# Side-chain requirements of a nanobody against a DUF3168 protein

The site on this DUF3168 domain-containing protein from Micrococcaceae poses a problem of mixed chemistry. Its loops and an adjoining helix present aromatic rings, aliphatic side chains, acidic groups and backbone polar atoms close together, and a binder must cover the nonpolar surface without stranding polar groups. All structures and binding effects described here were computed, not measured in a laboratory.

Target sequence: MTISTAQTRQGITDALTGIHPNVTIYTGTVPETVPSWGTHIKPYIGLWVTTSSDDPFARAVSGLADVDAVRISVQTQIVAADEVGVYQLADLVRELLTNRRIGTGVILPDTFQQENAYILTDTSVIPSRPYLPLMWTIETQ

Starting nanobody (VHH): QVQLVESGGGLVQVGGSLRLSCVVSGSILSSYIVGWYRQAPGKRREMVADITSDGSPGYAGSVKGRFTISRDNAKKTSYLQMNNVKPEDTGVYYCRLQFLSDYWGQGTQVTVSS

Modelled complex:
Amino acid sequence: MTISTAQTRQGITDALTGIHPNVTIYTGTVPETVPSWGTHIKPYIGLWVTTSSDDPFARAVSGLADVDAVRISVQTQIVAADEVGVYQLADLVRELLTNRRIGTGVILPDTFQQENAYILTDTSVIPSRPYLPLMWTIETQ
Amino acid sequence: QVQLVESGGGLVQVGGSLRLSCVVSGSILSSYIVGWYRQAPGKRREMVADITSDGSPGYAGSVKGRFTISRDNAKKTSYLQMNNVKPEDTGVYYCRLQFLSDYWGQGTQVTVSS
């Protein structure tokens, strides 16, 4: 059975909602103004869930039932007031999401992307914000 | 258990200087924002200054240029240097740890006299 993008988005949102009361989860667009303490932003996670059919060969190798499942890609953009905060929040996100079951799917890290990920700078806001994009996949039956 | 202890408050004359300290004890994450807040009698608690774990400070407009926040991560201590104090700086000063934590100290009284 295939899990939908909507079920994936909701399942991940539910998992991340319990991470901490001071962390906001945004699905899709992040507003220009976000909650802050004094002069520094509170941490937040941006969540994007998309579909891709870019690996039909791997599906045939799996030997699963006859449904051509669309691959679901997940990005969590982890944002905090400084780089140390970004890495600490990222560790919590990895703890919550890795191997987590949502419906008939399991959340797996994109290990190659995550091992090579590094802090980027969002210069579209003032002051700029450090962030870490982490990619995930959903393996379905 | 996490505890925050402010010290260094007291009586200071207008135009004078005072240095407050906030010592953090207990097991905490290294990534926290330290904030200093104050409350005058009959007024709301207001932010004065804050500083990230990597030392990036921010200030309320009313104290910018007169107060300096700093931190020594090895000593788990934050400092608020108050220069050129004014009567409106009178109040109880609190430190606060923020990020994935939200802890307050008990406060230290600062009284500015003429």

Residues were numbered sequentially along each chain, not by an antibody scheme. Every mutation was made in the binder, on the running best, which was initially the starting nanobody.

## 1. F99Y

F99, in CDR3, lay against target P43, A80 and G85, with its backbone hydrogen-bonded to N22. The F99Y variant was predicted to associate with the target more readily than the starting nanobody and became the running best. The tyrosine kept that packing, reached target W37, and hydrogen-bonded to the D82 side chain and the backbone of A81 and D82. Its hydroxyl probably satisfied polar groups that phenylalanine could not.

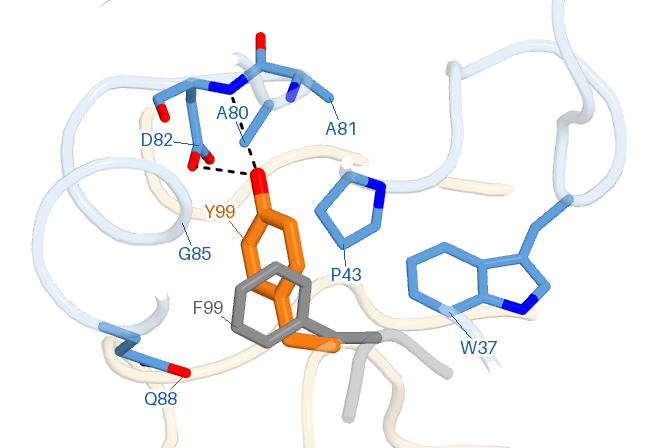
F99Y near target W37, A81 and D82, with the old side chain gray, the new one orange and target residues blue. Only one of the repeated predictions is pictured each time, with dashes for its possible hydrogen bonds; only those that persist from model to model count as bonds in the text.

## 2. I33N, D50H and P57Y

I33 in CDR1 rested on target W37. In CDR2, D50 hydrogen-bonded to target T39 and H40, while P57 only grazed H40. Relative to the running best, these mutations gave a far poorer predicted binder, and they were discarded. The variant could not be placed reliably on the target. Lost packing or hydrogen bonds were plausible causes, but no single mutation could be blamed.

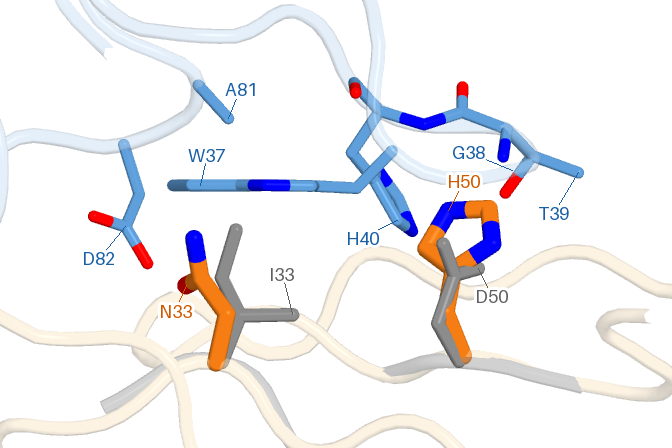
D50H and I33N, laid onto the earlier pose near target W37, T39 and H40.

## 3. T52H

T52, in CDR2, sat against target H40 and D82. When T52H was introduced into the running best, predicted binding declined sharply, so threonine stayed. No dependable binding geometry emerged; an imidazole may have been too bulky for the space between those residues.

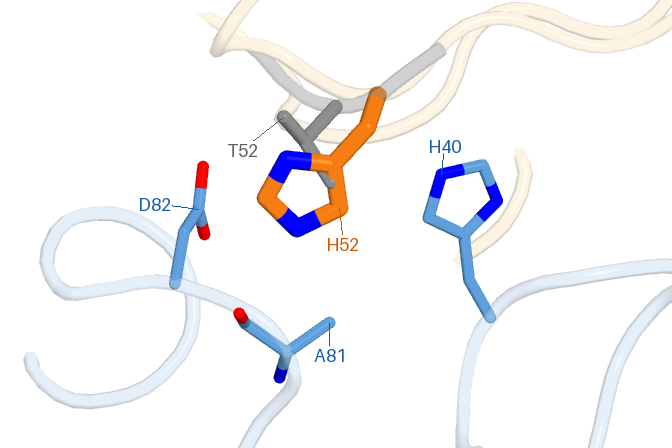
T52H beside target H40, A81 and D82.

## 4. L100A

L100, in CDR3, touched target H20, Q88 and L92, and its backbone hydrogen-bonded to H20. The L100A variant was predicted to associate far less readily than the running best and was dropped. Its position on the target was uncertain. A methyl group presumably left uncovered much of the surface that leucine had buried.

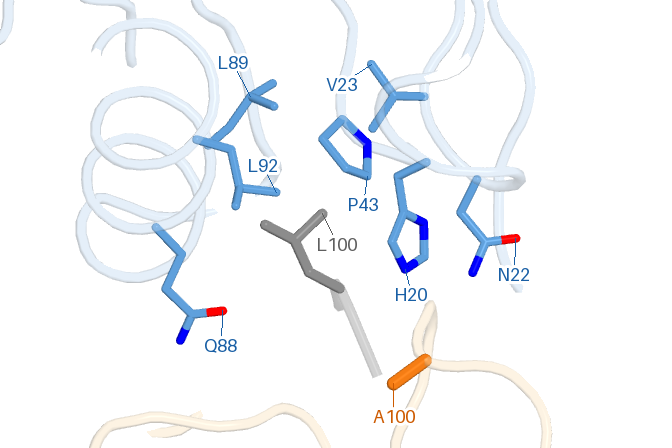
L100A, superimposed on the earlier pose near target H20, Q88 and L92.

## 5. S56T and Q98M

The backbone of S56, in CDR2, hydrogen-bonded to target H40, and Q98 in CDR3 leaned on target W37. Relative to the running best, S56T and Q98M made the nanobody a better predicted binder, and both were carried forward. T56 kept the bond and added packing against H40, while M98 remained on W37. Either the added methyl or the less polar partner for the indole could have helped.

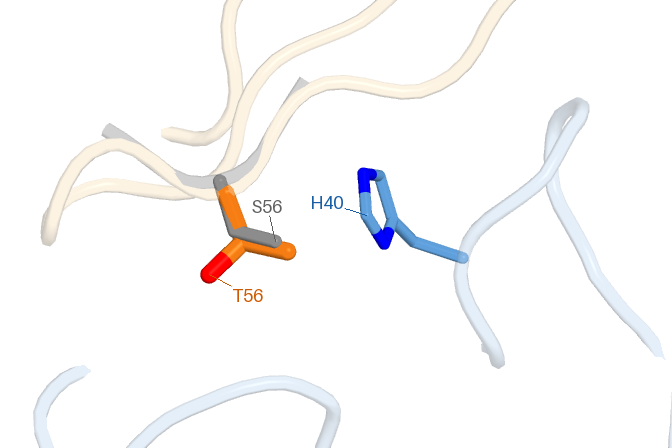
S56T next to target H40.

## 6. Y99N

Y99 contacted target W37, P43, A80 and G85 and hydrogen-bonded to A81 and D82. When Y99N was introduced, predicted binding held about steady, and the running best was unchanged. Asparagine gave up the ring's packing but still hydrogen-bonded to D82, and binder Y37 and R96 gained contacts with target W37. The retained polar link, perhaps aided by these adjustments, appeared to compensate.

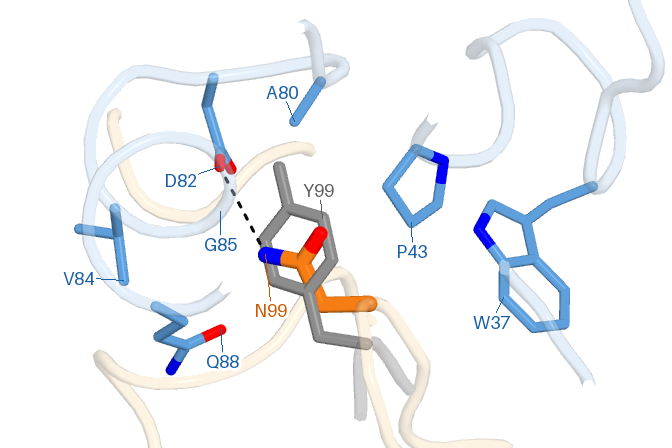
Y99N among target W37, P43 and D82.

## 7. S31N and Y99F

S31, in CDR1, made a backbone hydrogen bond to target Q88, and Y99 bonded to target A81 and D82. The double variant was predicted to associate far less readily than the running best and was rejected. N31 touched Q88 without the bond, and F99 stayed well packed but lost the links to A81 and D82. The missing hydroxyl was a likely cause, consistent with design 1, although S31N may have contributed.

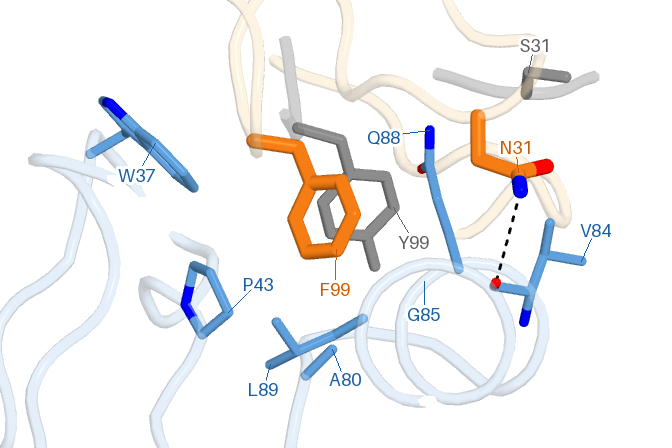
Y99F and S31N near target W37, P43 and Q88.

## 8. S31L

S31 engaged target Q88 only through its backbone. Relative to the running best, S31L gave a better predicted binder and was adopted. Leucine preserved the hydrogen bond and lay against Q88, and binder D54 gained a backbone bond to target D82. The longer nonpolar side chain probably buried more of the helix surface.

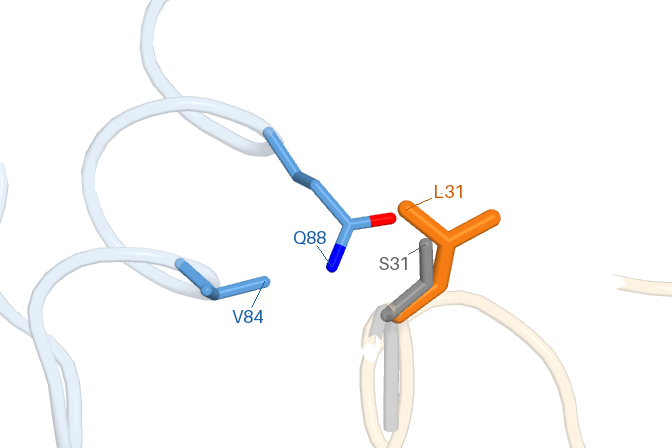
S31L beside target V84 and Q88.

## 9. I28D, S53A and D54V

I28, in CDR1, had no persistent target contact. In CDR2, S53 touched target V84 and hydrogen-bonded to D82 through both side chain and backbone; D54 also made a backbone bond to D82, placing like charges close together. When these mutations were introduced, predicted binding improved, and all were kept. Both backbone bonds survived, V54 rested on D82, and binder T52 gained a hydrogen bond to it, while D28 stayed off the interface. Relief of charge repulsion was a likely explanation, though it was not isolated.

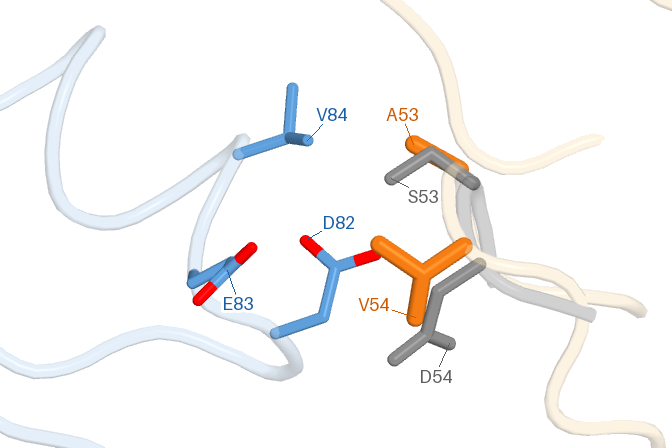
S53A and D54V near target D82, E83 and V84.

## 10. L31S and V54D

L31 lay against target Q88, and V54 against target D82. The variant restoring both original residues was predicted to associate far less readily than the running best and was set aside. The packing on Q88 disappeared, the carboxylates were neighbors again, and binder T52 lost its bond to D82. This agreed with designs 8 and 9 without apportioning the loss between the mutations.

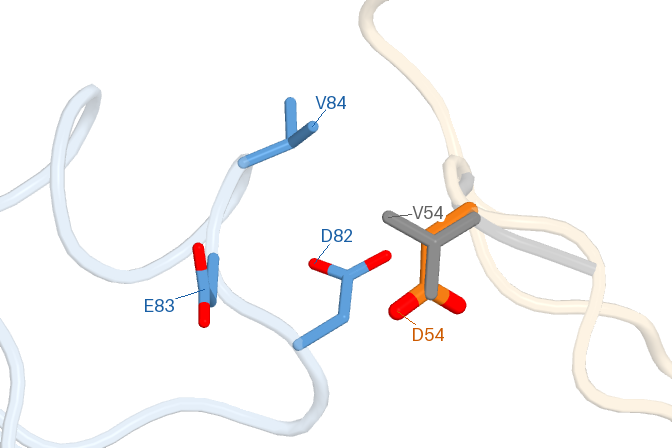
V54D facing target D82, E83 and V84.

## 11. I51L

I51, in CDR2, made only glancing contact with target H40. Relative to the running best, I51L gave a poorer predicted binder and was not retained. Leucine's contact was equally marginal, so the interface did not explain the decline.

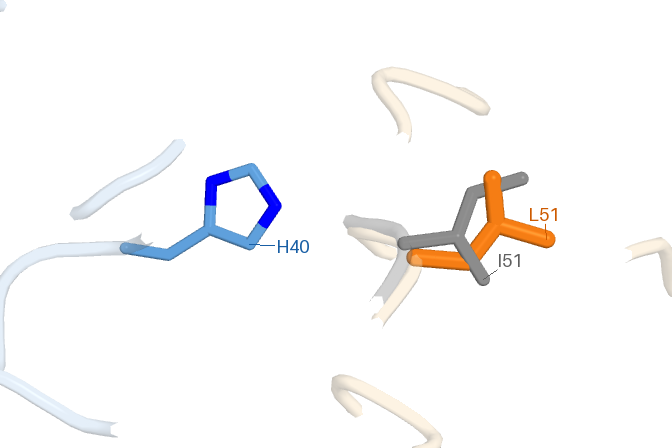
I51L near target H40.

## 12. L100Y

L100 still lay against target H20, Q88 and L92. When L100Y was introduced, predicted binding improved, making this the running best. Tyrosine kept the contacts with H20 and Q88, exchanged L92 for P43, G85 and L89, and hydrogen-bonded to the G85 backbone. The ring probably filled the space between loop and helix more fully, with its hydroxyl as an anchor.

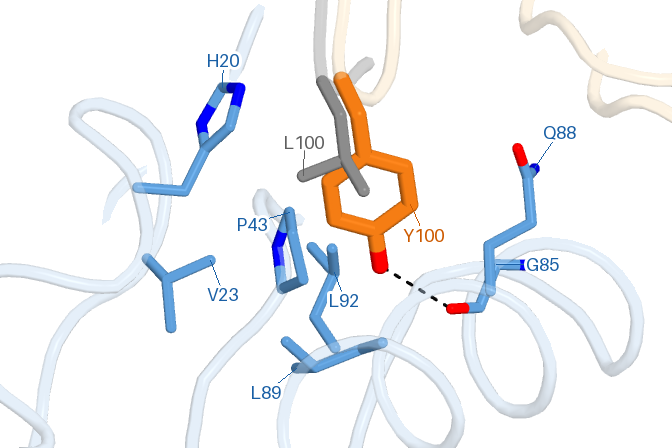
L100Y among target H20, P43, G85, Q88 and L89.

## 13. D50S, G58R and Y100I

D50 hydrogen-bonded to target T39, G58 in CDR2 skirted T39 and H40, and Y100 spanned target H20 to G85. The triple variant was predicted to associate far less readily than the running best and was discarded. S50 bonded to H40 instead of T39, R58 met both residues, and I100 touched H20, L89 and L92 but lost G85. Binder T52 and T56 also lost hydrogen bonds. Disruption in either binder loop could have been responsible.

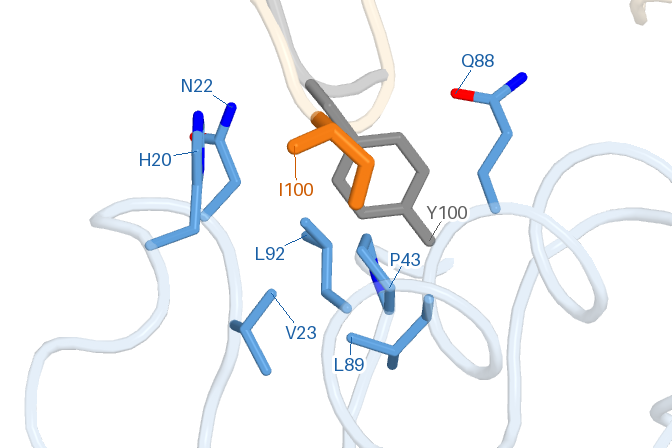
Y100I near target H20, L89 and L92.

## 14. Y99F

Y99 now hydrogen-bonded to target N22, A81, D82 and G85. Relative to the running best, Y99F alone gave a far poorer predicted binder, so tyrosine stayed. The phenyl ring shifted toward target Q88 and L89, those bonds were lost, and binder Y100 lost its packing against H20 and P43. Since asparagine had been tolerated in an earlier background, a polar link to D82 seemed more important here than aromatic bulk.

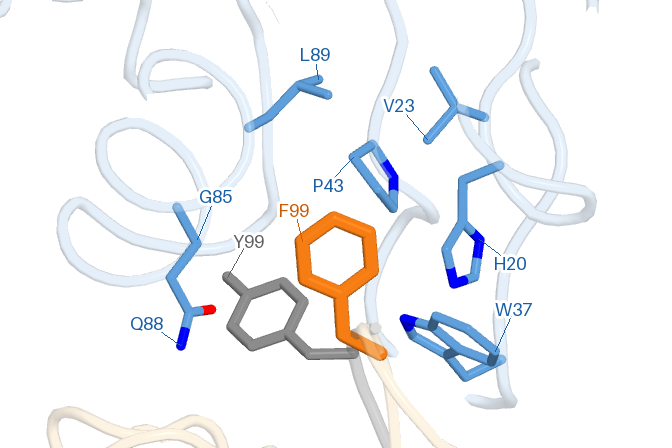
Y99F near target W37, P43, Q88 and L89.

## 15. Y100N

Y100 contacted target H20, P43, G85, Q88 and L89. When Y100N was introduced, predicted binding fell steeply, and the mutation was rejected. Asparagine kept the backbone bond to H20 and hydrogen-bonded to Q88, but packed only against Q88; binder Y99 also lost several contacts. Unlike position 99, this position apparently needed bulk that a small polar group could not replace.

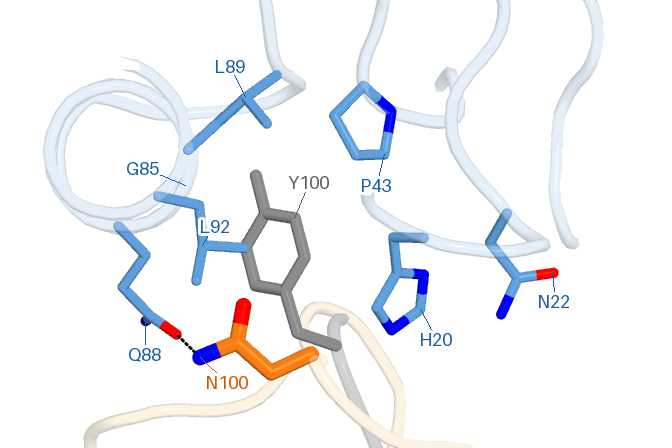
Y100N near target H20, G85 and Q88.

## 16. T52I, A53L and M98I

T52 touched target H40 and hydrogen-bonded to D82, A53 lay against V84, and M98 against W37. The variant was predicted to associate far less readily than the running best and was dropped. No trustworthy complex was obtained. Crowding near D82 would fit the T52H result, but the mutations were not separated.

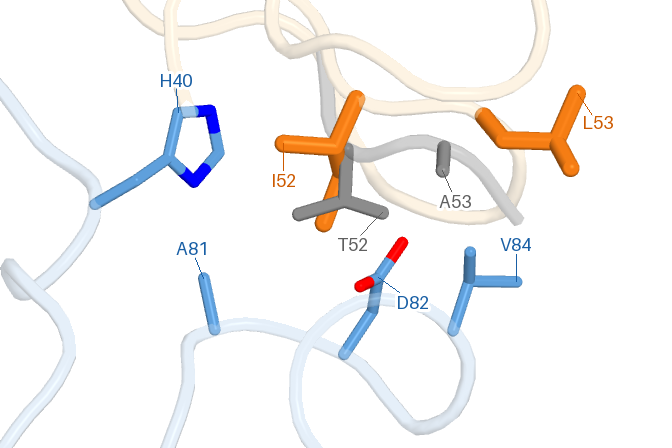
T52I and A53L near target H40, D82 and V84.

## 17. I33W

I33 rested on target W37. Relative to the running best, I33W gave a far poorer predicted binder and was not kept. The indole met target H40 and A81 instead, while binder L31, M47 and D50 each lost a contact. The large ring probably forced the interface to shift.

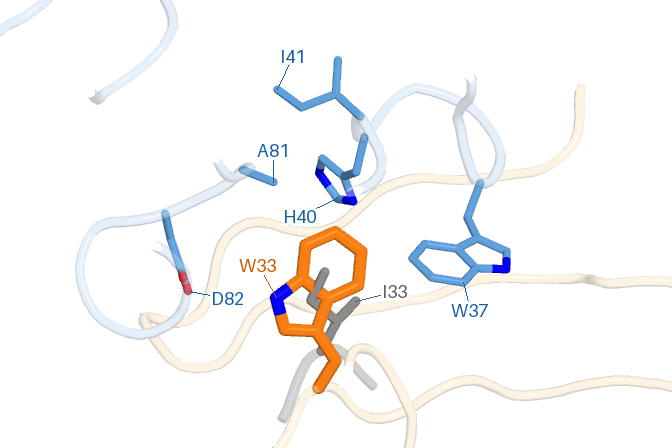
I33W among target W37, H40 and A81.

## What the predictions favored

Design 12 was the overall best, with a confidently modelled interface and far better predicted binding than the start. It carried I28D, S31L, S53A, D54V, S56T, Q98M, F99Y and L100Y.

Final sequence: QVQLVESGGGLVQVGGSLRLSCVVSGSDLSLYIVGWYRQAPGKRREMVADITAVGTPGYAGSVKGRFTISRDNAKKTSYLQMNNVKPEDTGVYYCRLMYYSDYWGQGTQVTVSS

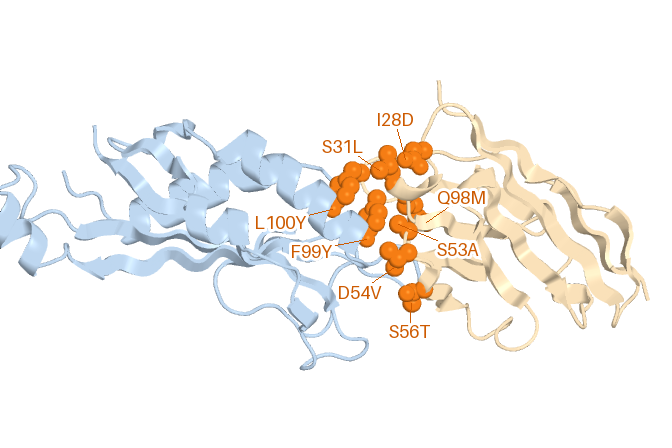
The final complex, with the target pale blue, the binder pale orange and side chains that differ from the start as orange spheres.

In CDR3, the predictions favored a side chain at position 99 able to hydrogen-bond to target D82, and a large one at 100, best tyrosine, reaching from target H20 to the helix. In CDR1, they favored leucine at 31 against target Q88 and isoleucine at 33 against W37. Evidence from combined mutations also supported methionine at 98 on W37, aspartate at 50 bonding to T39, threonine at 56 on H40, and compact, uncharged residues at 52 to 54 around D82.

The predictions argued against phenylalanine at 99, small residues at 100, bulky rings at 33 or 52, leucine at 51 and, less directly, a negative charge beside target D82.